The starting design is a nanobody that lies against a cytochrome c domain-containing protein from Saprospirales, using its framework as well as its CDR loops. The structures and binding effects described here are computed predictions, so they may be mistaken.

Target: MKWKTPILLISLLSLLIWISCRDDPYKQGRILYQNFCASCHMDDGSGLQGVMPPLANADYVAENQDRLACIIRYGMEGPVVVNDTTYNQQMAGIPQLTDFEVTNIINYINHSWGNDYGYMPYADVKAALEECKP

Starting design: EVQLVESGGGLVQPGGSLTLSCAASGSTFSFNIMAWYRQAPGKKRELVAGISDDLIPGYMDSVKGRFTISRDNAKNSVYLQMNSLRAEDTAVYYCAALVQGPGPYIYWGQGTLVTVSS

A model of the two together, with the target as the first chain:
Amino acid sequence: MKWKTPILLISLLSLLIWISCRDDPYKQGRILYQNFCASCHMDDGSGLQGVMPPLANADYVAENQDRLACIIRYGMEGPVVVNDTTYNQQMAGIPQLTDFEVTNIINYINHSWGNDYGYMPYADVKAALEECKP
Amino acid sequence: EVQLVESGGGLVQPGGSLTLSCAASGSTFSFNIMAWYRQAPGKKRELVAGISDDLIPGYMDSVKGRFTISRDNAKNSVYLQMNSLRAEDTAVYYCAALVQGPGPYIYWGQGTLVTVSS
Repeated sequence: MKWKTPILLISLLSLLIWISCRDDPYKQGRILYQNFCASCHMDDGSGLQGVMPPLANADYVAENQDRLACIIRYGMEGPVVVNDTTYNQQMAGIPQLTDFEVTNIINYINHSWGNDYGYMPYADVKAALEECKP
Repeated sequence: EVQLVESGGGLVQPGGSLTLSCAASGSTFSFNIMAWYRQAPGKKRELVAGISDDLIPGYMDSVKGRFTISRDNAKNSVYLQMNSLRAEDTAVYYCAALVQGPGPYIYWGQGTLVTVSS
């Protein structure tokens, strides 16, 4: 009786832990991306060739990870080459996003649509944003 | 405030042509990108074509070769020439404009219905 009760409690706790581990670690980044980025870069990160650069399978994004935080906060101007296409449009920044929100967006981009650009730590984003000037 | 007014929608036969127009009015703005979106019944709104303020056009694959986007920066207007129309082009077409400045902001028009039917 007493021994079977602890085994049942351990099993229930283990199931709860497994349910929690199935949460999407990039959910908050996806919601932020959908609200602030997807109207231009599309839900699938494809952009529009010649007008809005892709984020999916994008060499510029892969090669410029340390610039992404500043680009999201303050924007960028062209010209920029992404996957051999030149884009010369301004991208407006989103200065209302917090350092944490910027980090979540970057990690969503880095791990979506077949991307594997690596994990971006919050501390690196915070440090980069302290160094950016518009 | 900025208002976008679409015109030119209507009923057209398959293989026909239609020209959509969109004029922006309100305070003086320079729009980085002007675009056309469409929403078919029961579907998400989808991008159709966009054009930058330096007149570089872009098209989704479903309309390449059939649709031509253009803009007149002096009039803050964008146009969509739609040729070789198909039944699947039936949708409400929305004009969109991005305002230059801090933060991404998109202004939307009210939409104009295009119906392609025999």

Residues are numbered sequentially along each chain, not by an antibody scheme. In the binder's framework, Y37 hydrogen-bonds to the backbone of target S39, K44 forms a salt bridge with target D43, and L47 rests on target M42 and L48. I33 in CDR1 meets target V51 and M52, while S52 in CDR2 hydrogen-bonds to target Q89. In CDR3, L98 lies against target C40, P102 against target P95, P104 against target F36 and I94, and I106 against target S39. Binder G103 shares a backbone hydrogen bond with target G93.

## Design 1

Q: How do the binder mutations S52→T and G101→S affect the starting design?

A: Predicted affinity is higher. T52 gives up serine's hydrogen bond to target Q89 but stays against it and also reaches target V51, plausibly through its added methyl group. In CDR3, G101 grazed target A92, whereas S101 has no lasting contact. The extra packing may explain the gain, though neither mutation is tested alone. This becomes the working design.

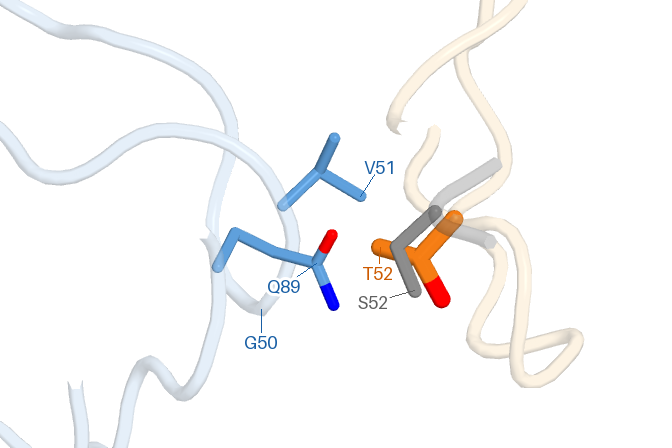
S52→T beside target G50, V51 and Q89, with the old side chain gray, the new one orange and target residues blue. The close-ups each come from a single predicted structure, whose polar contacts are dashed; the discussion ignores those that don't recur across predictions.

## Design 2

Q: What happens with G50→W and T52→Y in CDR2?

A: The design scores far below the working design and is dropped. Binder G50 sat just within reach of target L48 and V51, and T52 lay against target V51 and Q89. The variant cannot be placed reliably, so it is only an inference that the aromatic rings crowd this close approach.

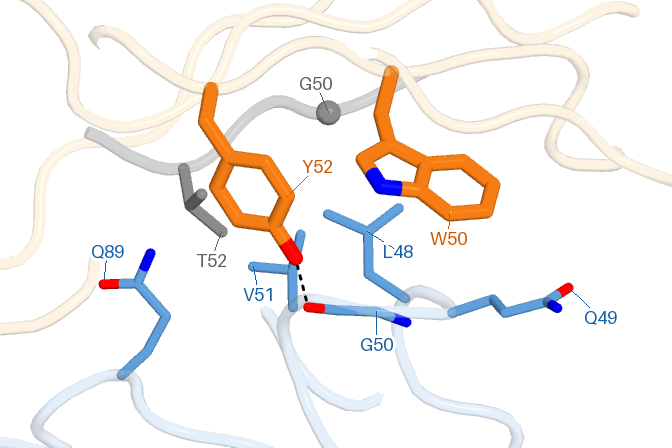
T52→Y and G50→W with target L48, Q49, G50, V51 and Q89.

## Design 3

Q: How does CDR3 respond to P102→G and G103→E?

A: The nanobody is predicted to bind more tightly, and both mutations are kept. Position 102 has no stable contact in either the working design or the variant. G103 brushed target A92 and G93, while E103 brushes target Q96. Nearby, binder Y105 gains a hydrogen bond to the backbone of target F36. Removing a proline and shifting a glycine may let the loop settle differently.

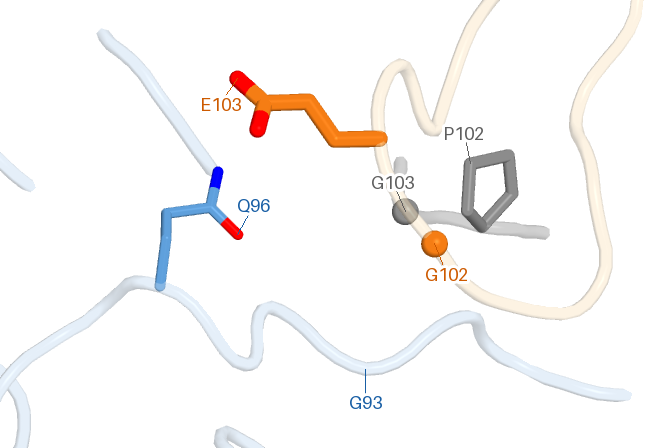
G103→E and P102→G near target G93 and Q96.

## Design 4

Q: What follows from T52→L and D53→Q in CDR2?

A: A predicted loss, so neither is kept. L52 still meets target V51 and Q89, but Q53 lacks the hydrogen bond D53 made to target Q89. Binder M60 also leaves target L48, and binder L98 leaves target C40, suggesting that the longer side chains shift the wider interface.

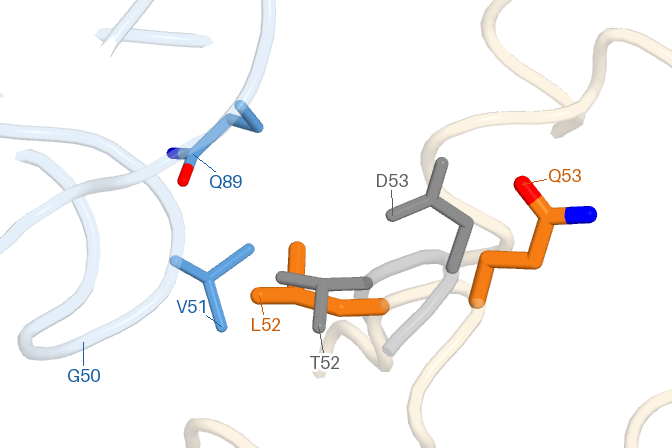
T52→L and D53→Q beside target G50, V51 and Q89.

## Design 5

Q: Where does a design with T52→I and Y105→L stand?

A: It is expected to be a much weaker binder and is set aside. Isoleucine branches like threonine but has no hydroxyl, and it keeps target V51 while losing the polar Q89. L105 only skims target A92 and I94, without Y105's hydrogen bond to target F36. Binder M60 also parts from target L48. Either mutation could be responsible.

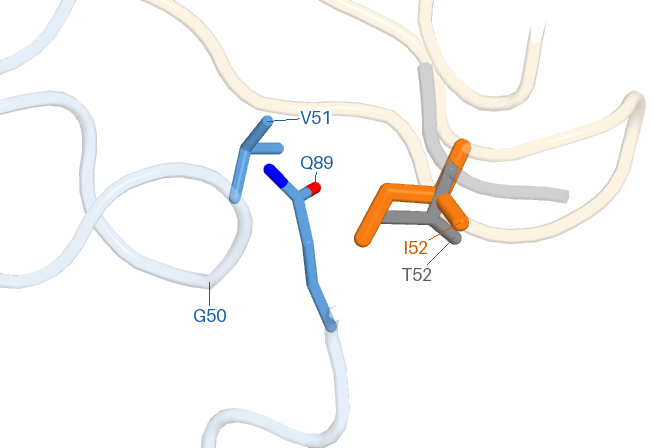
T52→I with target G50, V51 and Q89.

## Design 6

Q: What is the effect of N32→W in CDR1 with Q100→L in CDR3?

A: Predicted affinity is lower, and the working design stands. N32 hydrogen-bonded to the backbone of target Q90, whereas W32 simply leans on that residue. Binder position 100 lies against target Q90 before and after. The missing hydrogen bond is a possible cause, but it is not isolated.

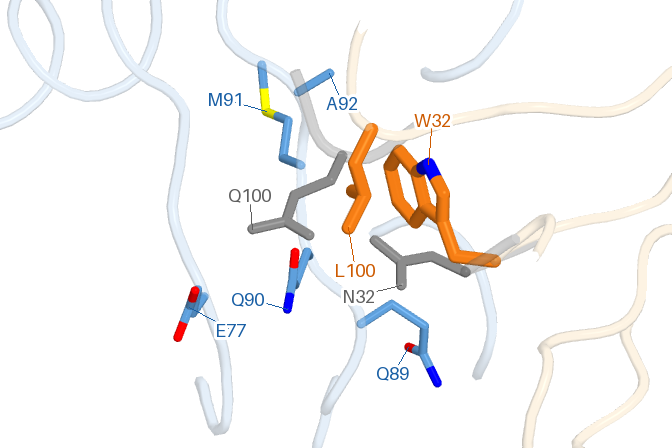
Q100→L and N32→W with target E77, Q89, Q90, M91 and A92.

## Design 7

Q: How do D53→Y and E103→S fare?

A: Predicted binding is essentially unchanged, and they are not adopted. Y53 loses the hydrogen bond to target Q89, and S103 loses glutamate's faint contact with target Q96. Neither contact seems essential here, unless opposing effects cancel.

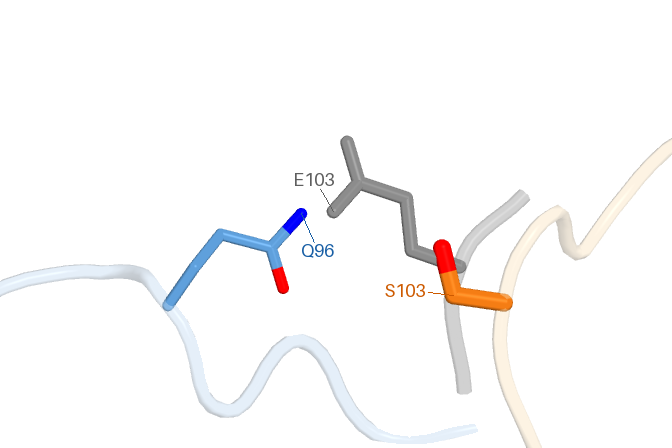
E103→S near target Q96.

## Design 8

Q: What comes of combining F29→V, I56→T and Q100→L?

A: The combination scores below the working design and is discarded. Position 29 in CDR1 has no settled contact either way, and position 56 in CDR2 stays on target G50. L100 trades packing against target Q90 for a backbone hydrogen bond with target A92, which binder P104 now meets too. However, binder Y37 and L98 stop packing against target S39 and C40, and binder Y105 loses its bond to target F36. These losses may outweigh the new contacts.

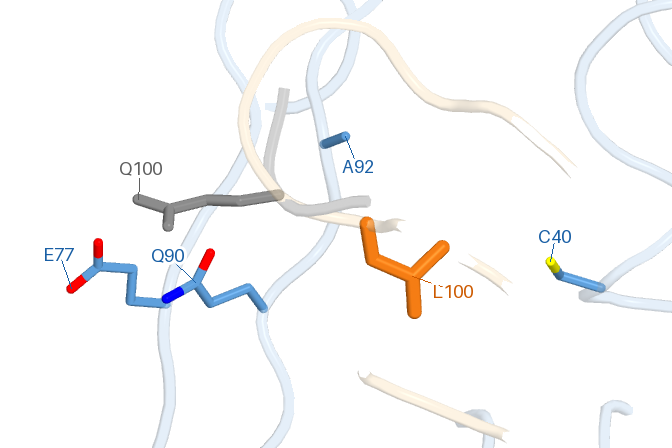
Q100→L with target C40, E77, Q90 and A92.

## Design 9

Q: And if Q100→L comes with T28→N and N32→D in CDR1?

A: This design is predicted to bind more weakly and is not kept. Position 28 makes no lasting contact as either residue. D32 loses the bond to the backbone of target Q90 and just reaches target Q89, while L100 sits only loosely along target Q89 to A92. Binder P104 gains target A92, but binder M60, L98 and Y105 lose their holds on target L48, C40 and F36, apparently with too little in return.

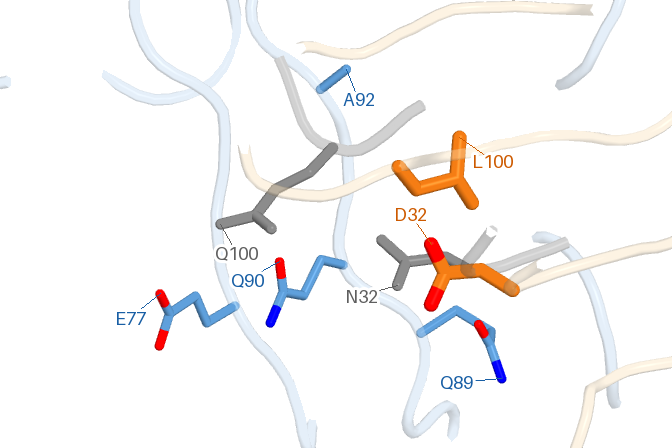
Q100→L and N32→D near target E77, Q89, Q90 and A92.

## Design 10

Q: What do N32→D, Q100→L and P104→L do together?

A: They bring a predicted gain and enter the working design. D32 again swaps its hydrogen bond for a light touch on target Q89, and the same contacts of binder M60, L98 and Y105 disappear. This time L100 both stays against target Q90 and forms a backbone hydrogen bond with target A92. L104 rests on target A92, where the working design's P104 had no firm contact. Binder G102 adds a backbone bond with target G93, and E103 settles on target P95.

Design 9 differs only in carrying N28 and P104. Since position 28 shows no stable contact, P104→L is the likelier cause. Replacing the rigid proline may free CDR3 to align with the target's backbone.

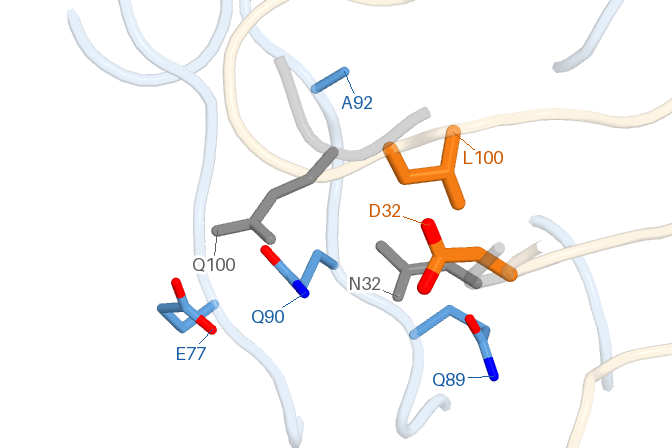
Q100→L and N32→D beside target E77, Q89, Q90 and A92.

## Design 11

Q: How does the design respond to I33→V in CDR1 and G58→N in CDR2?

A: Predicted affinity is far lower, so both are left behind. I33 lay against target V51, M52 and Q89, and G58 skimmed target L48, Q49 and V51. No dependable pose emerges for the variant. Valine may underfill the hydrophobic patch, or asparagine may not fit where glycine did.

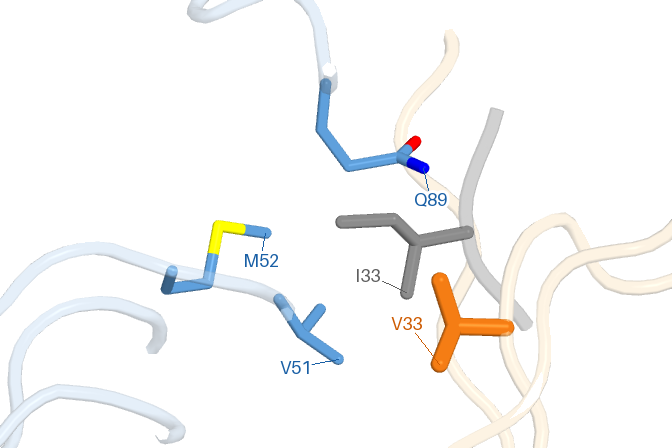
I33→V with target V51, M52 and Q89.

## Design 12

Q: What results from T52→Q, L100→W and L104→T?

A: A large predicted loss, leaving the working design in place. Q52 hydrogen-bonds to target Q89 and the backbone of target G50, but leaves target V51. W100 leans on target A92 without leucine's backbone bond or its contact with target Q90, and T104 scarcely reaches target A92. Binder G102 loses its bond to target G93, and binder L47 and I56 come off target M52 and G50. The new polar bonds seem not to repay the disrupted packing and backbone pairing.

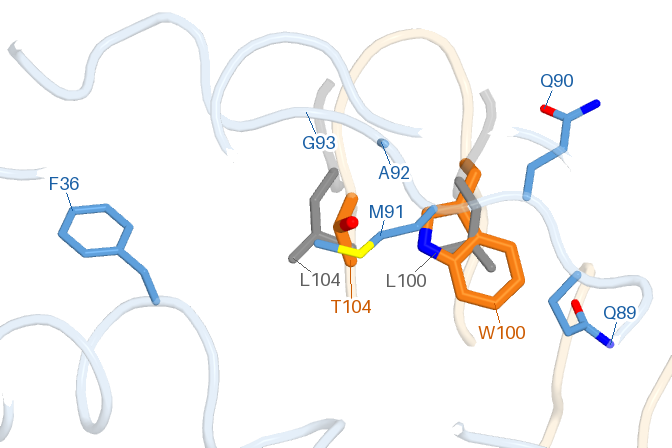
L100→W and L104→T with target F36 and Q89 to G93.

## Design 13

Q: How do D32→L, L98→M and E103→N compare with the working design?

A: They score far below it and are dropped. L32, like aspartate, makes only glancing contact around target Q89. M98 firms up a marginal contact with target C40, but N103 loosens from target P95. Binder L100 loses its bond to target A92, and binder Y37 and L47 lose packing against target S39 and M52. One closer contact may come at the expense of the overall fit.

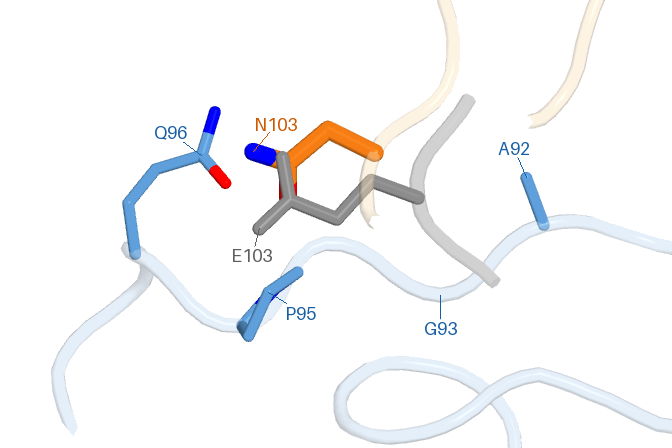
E103→N near target A92, G93, P95 and Q96.

## Design 14

Q: What about D53→Y, G58→I and E103→Y?

A: The variant is predicted to bind far more weakly and is not retained. Previously D53 bonded to target Q89, G58 lay near target L48, Q49 and V51, and E103 rested on target P95. The new arrangement is too uncertain to read. D53→Y is tolerated in design 7, while design 11 also replaces G58, so crowding at 58 is a reasonable suspicion.

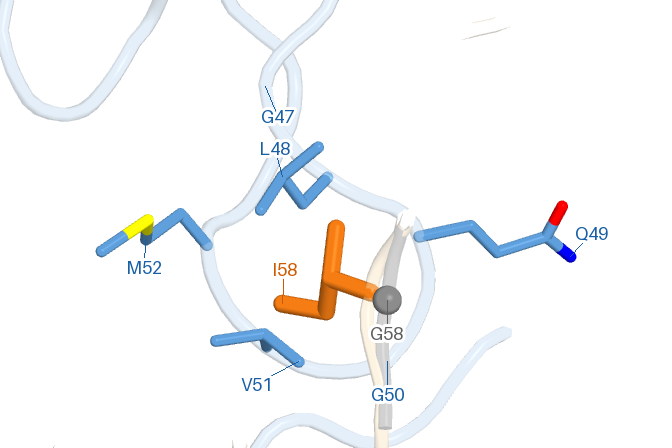
G58→I, laid onto the earlier design's pose, with target G47 to M52.

## Design 15

Q: What do L100→F and L104→D change?

A: The result is expected to be a weaker binder, so the leucines stay. F100 covers target Q89 and Q90 but loses the backbone bond with target A92. D104 stays against target A92 and hydrogen-bonds to its backbone, yet binder G102 and E103 lose their holds on target G93 and P95. The loop's overall alignment appears to matter more than an added bond.

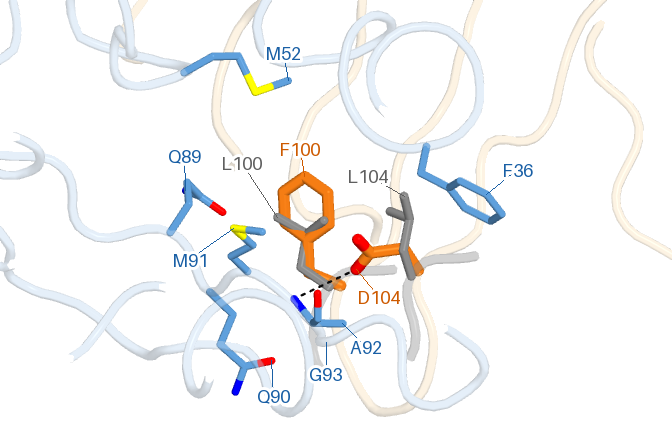
L100→F and L104→D with target F36, M52 and Q89 to G93.

## Design 16

Q: How does G50→F in CDR2 fare with I106→W in CDR3?

A: Predicted affinity is much lower, and neither is carried forward. Binder G50 only grazed target L48 and V51, as I106 did target S39. The variant has no trustworthy pose to explain the result. As in design 2, a ring at binder position 50 may lack room, though W106 could also contribute.

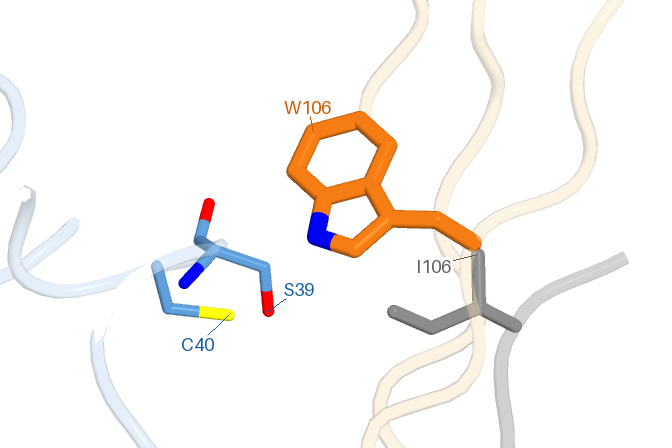
I106→W beside target S39 and C40.

## Design 17

Q: What is the effect of S101→D and E103→D in CDR3?

A: The design scores about level with the working design, which is retained. Position 101 still brushes target Q90, and the shorter D103 still rests on target P95. Binder L100 loses its backbone bond with target A92, suggesting that this bond alone is not decisive.

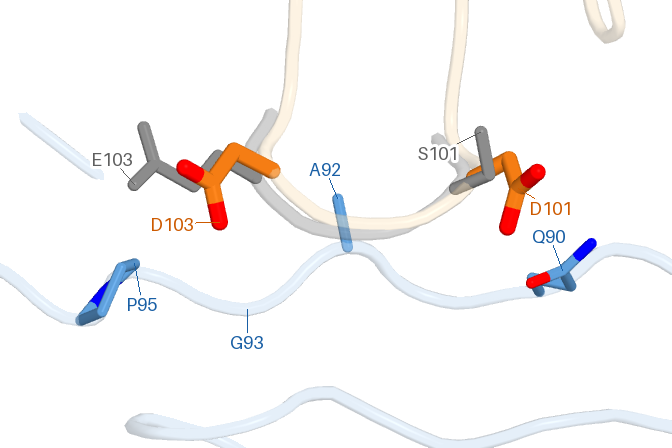
E103→D and S101→D near target Q90, A92, G93 and P95.

## The binder and its target

Design 10 is the best overall and is predicted to bind far more tightly than the start. It carries N32→D, S52→T, Q100→L, G101→S, P102→G, G103→E and P104→L.

Final design: EVQLVESGGGLVQPGGSLTLSCAASGSTFSFDIMAWYRQAPGKKRELVAGITDDLIPGYMDSVKGRFTISRDNAKNSVYLQMNSLRAEDTAVYYCAALVLSGELYIYWGQGTLVTVSS

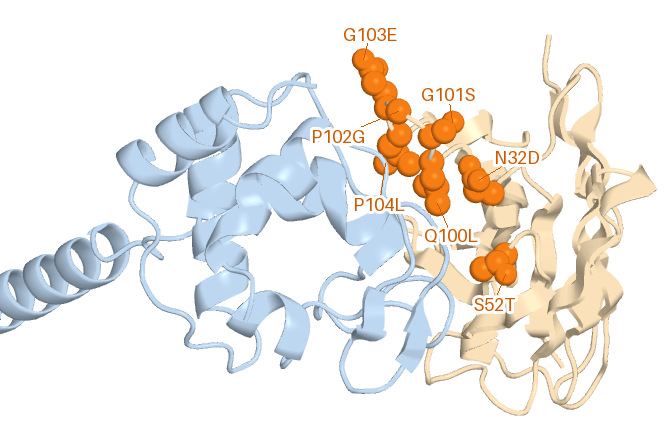
The whole final complex, with the target pale blue, the binder pale orange and side chains that differ from the start as orange spheres.

The predictions favor a close hydrophobic fit over the target loop from M42 to M52, supplied by binder I33, L47 and I56. Polar contacts flank it: binder Y37 with the backbone of target S39, K44 with target D43, and the seemingly replaceable D53 with target Q89. At binder position 52 they favor threonine, compact and partly polar, against target V51 and Q89.

In CDR3 they favor a loop that follows target Q90 to P95, with leucines at 100 and 104 against target Q90 and A92, glycine at 102 pairing with the backbone of target G93, and glutamate or aspartate at 103 on target P95. L100 is part of a predicted gain only alongside L104.

They disfavor designs that replace the binder's glycines at 50 or 58, enlarge 52 beyond threonine, or put an aromatic ring at 100, although each such mutation comes with others. Above all, they weigh against adding a local contact at the cost of the fit along both target loops.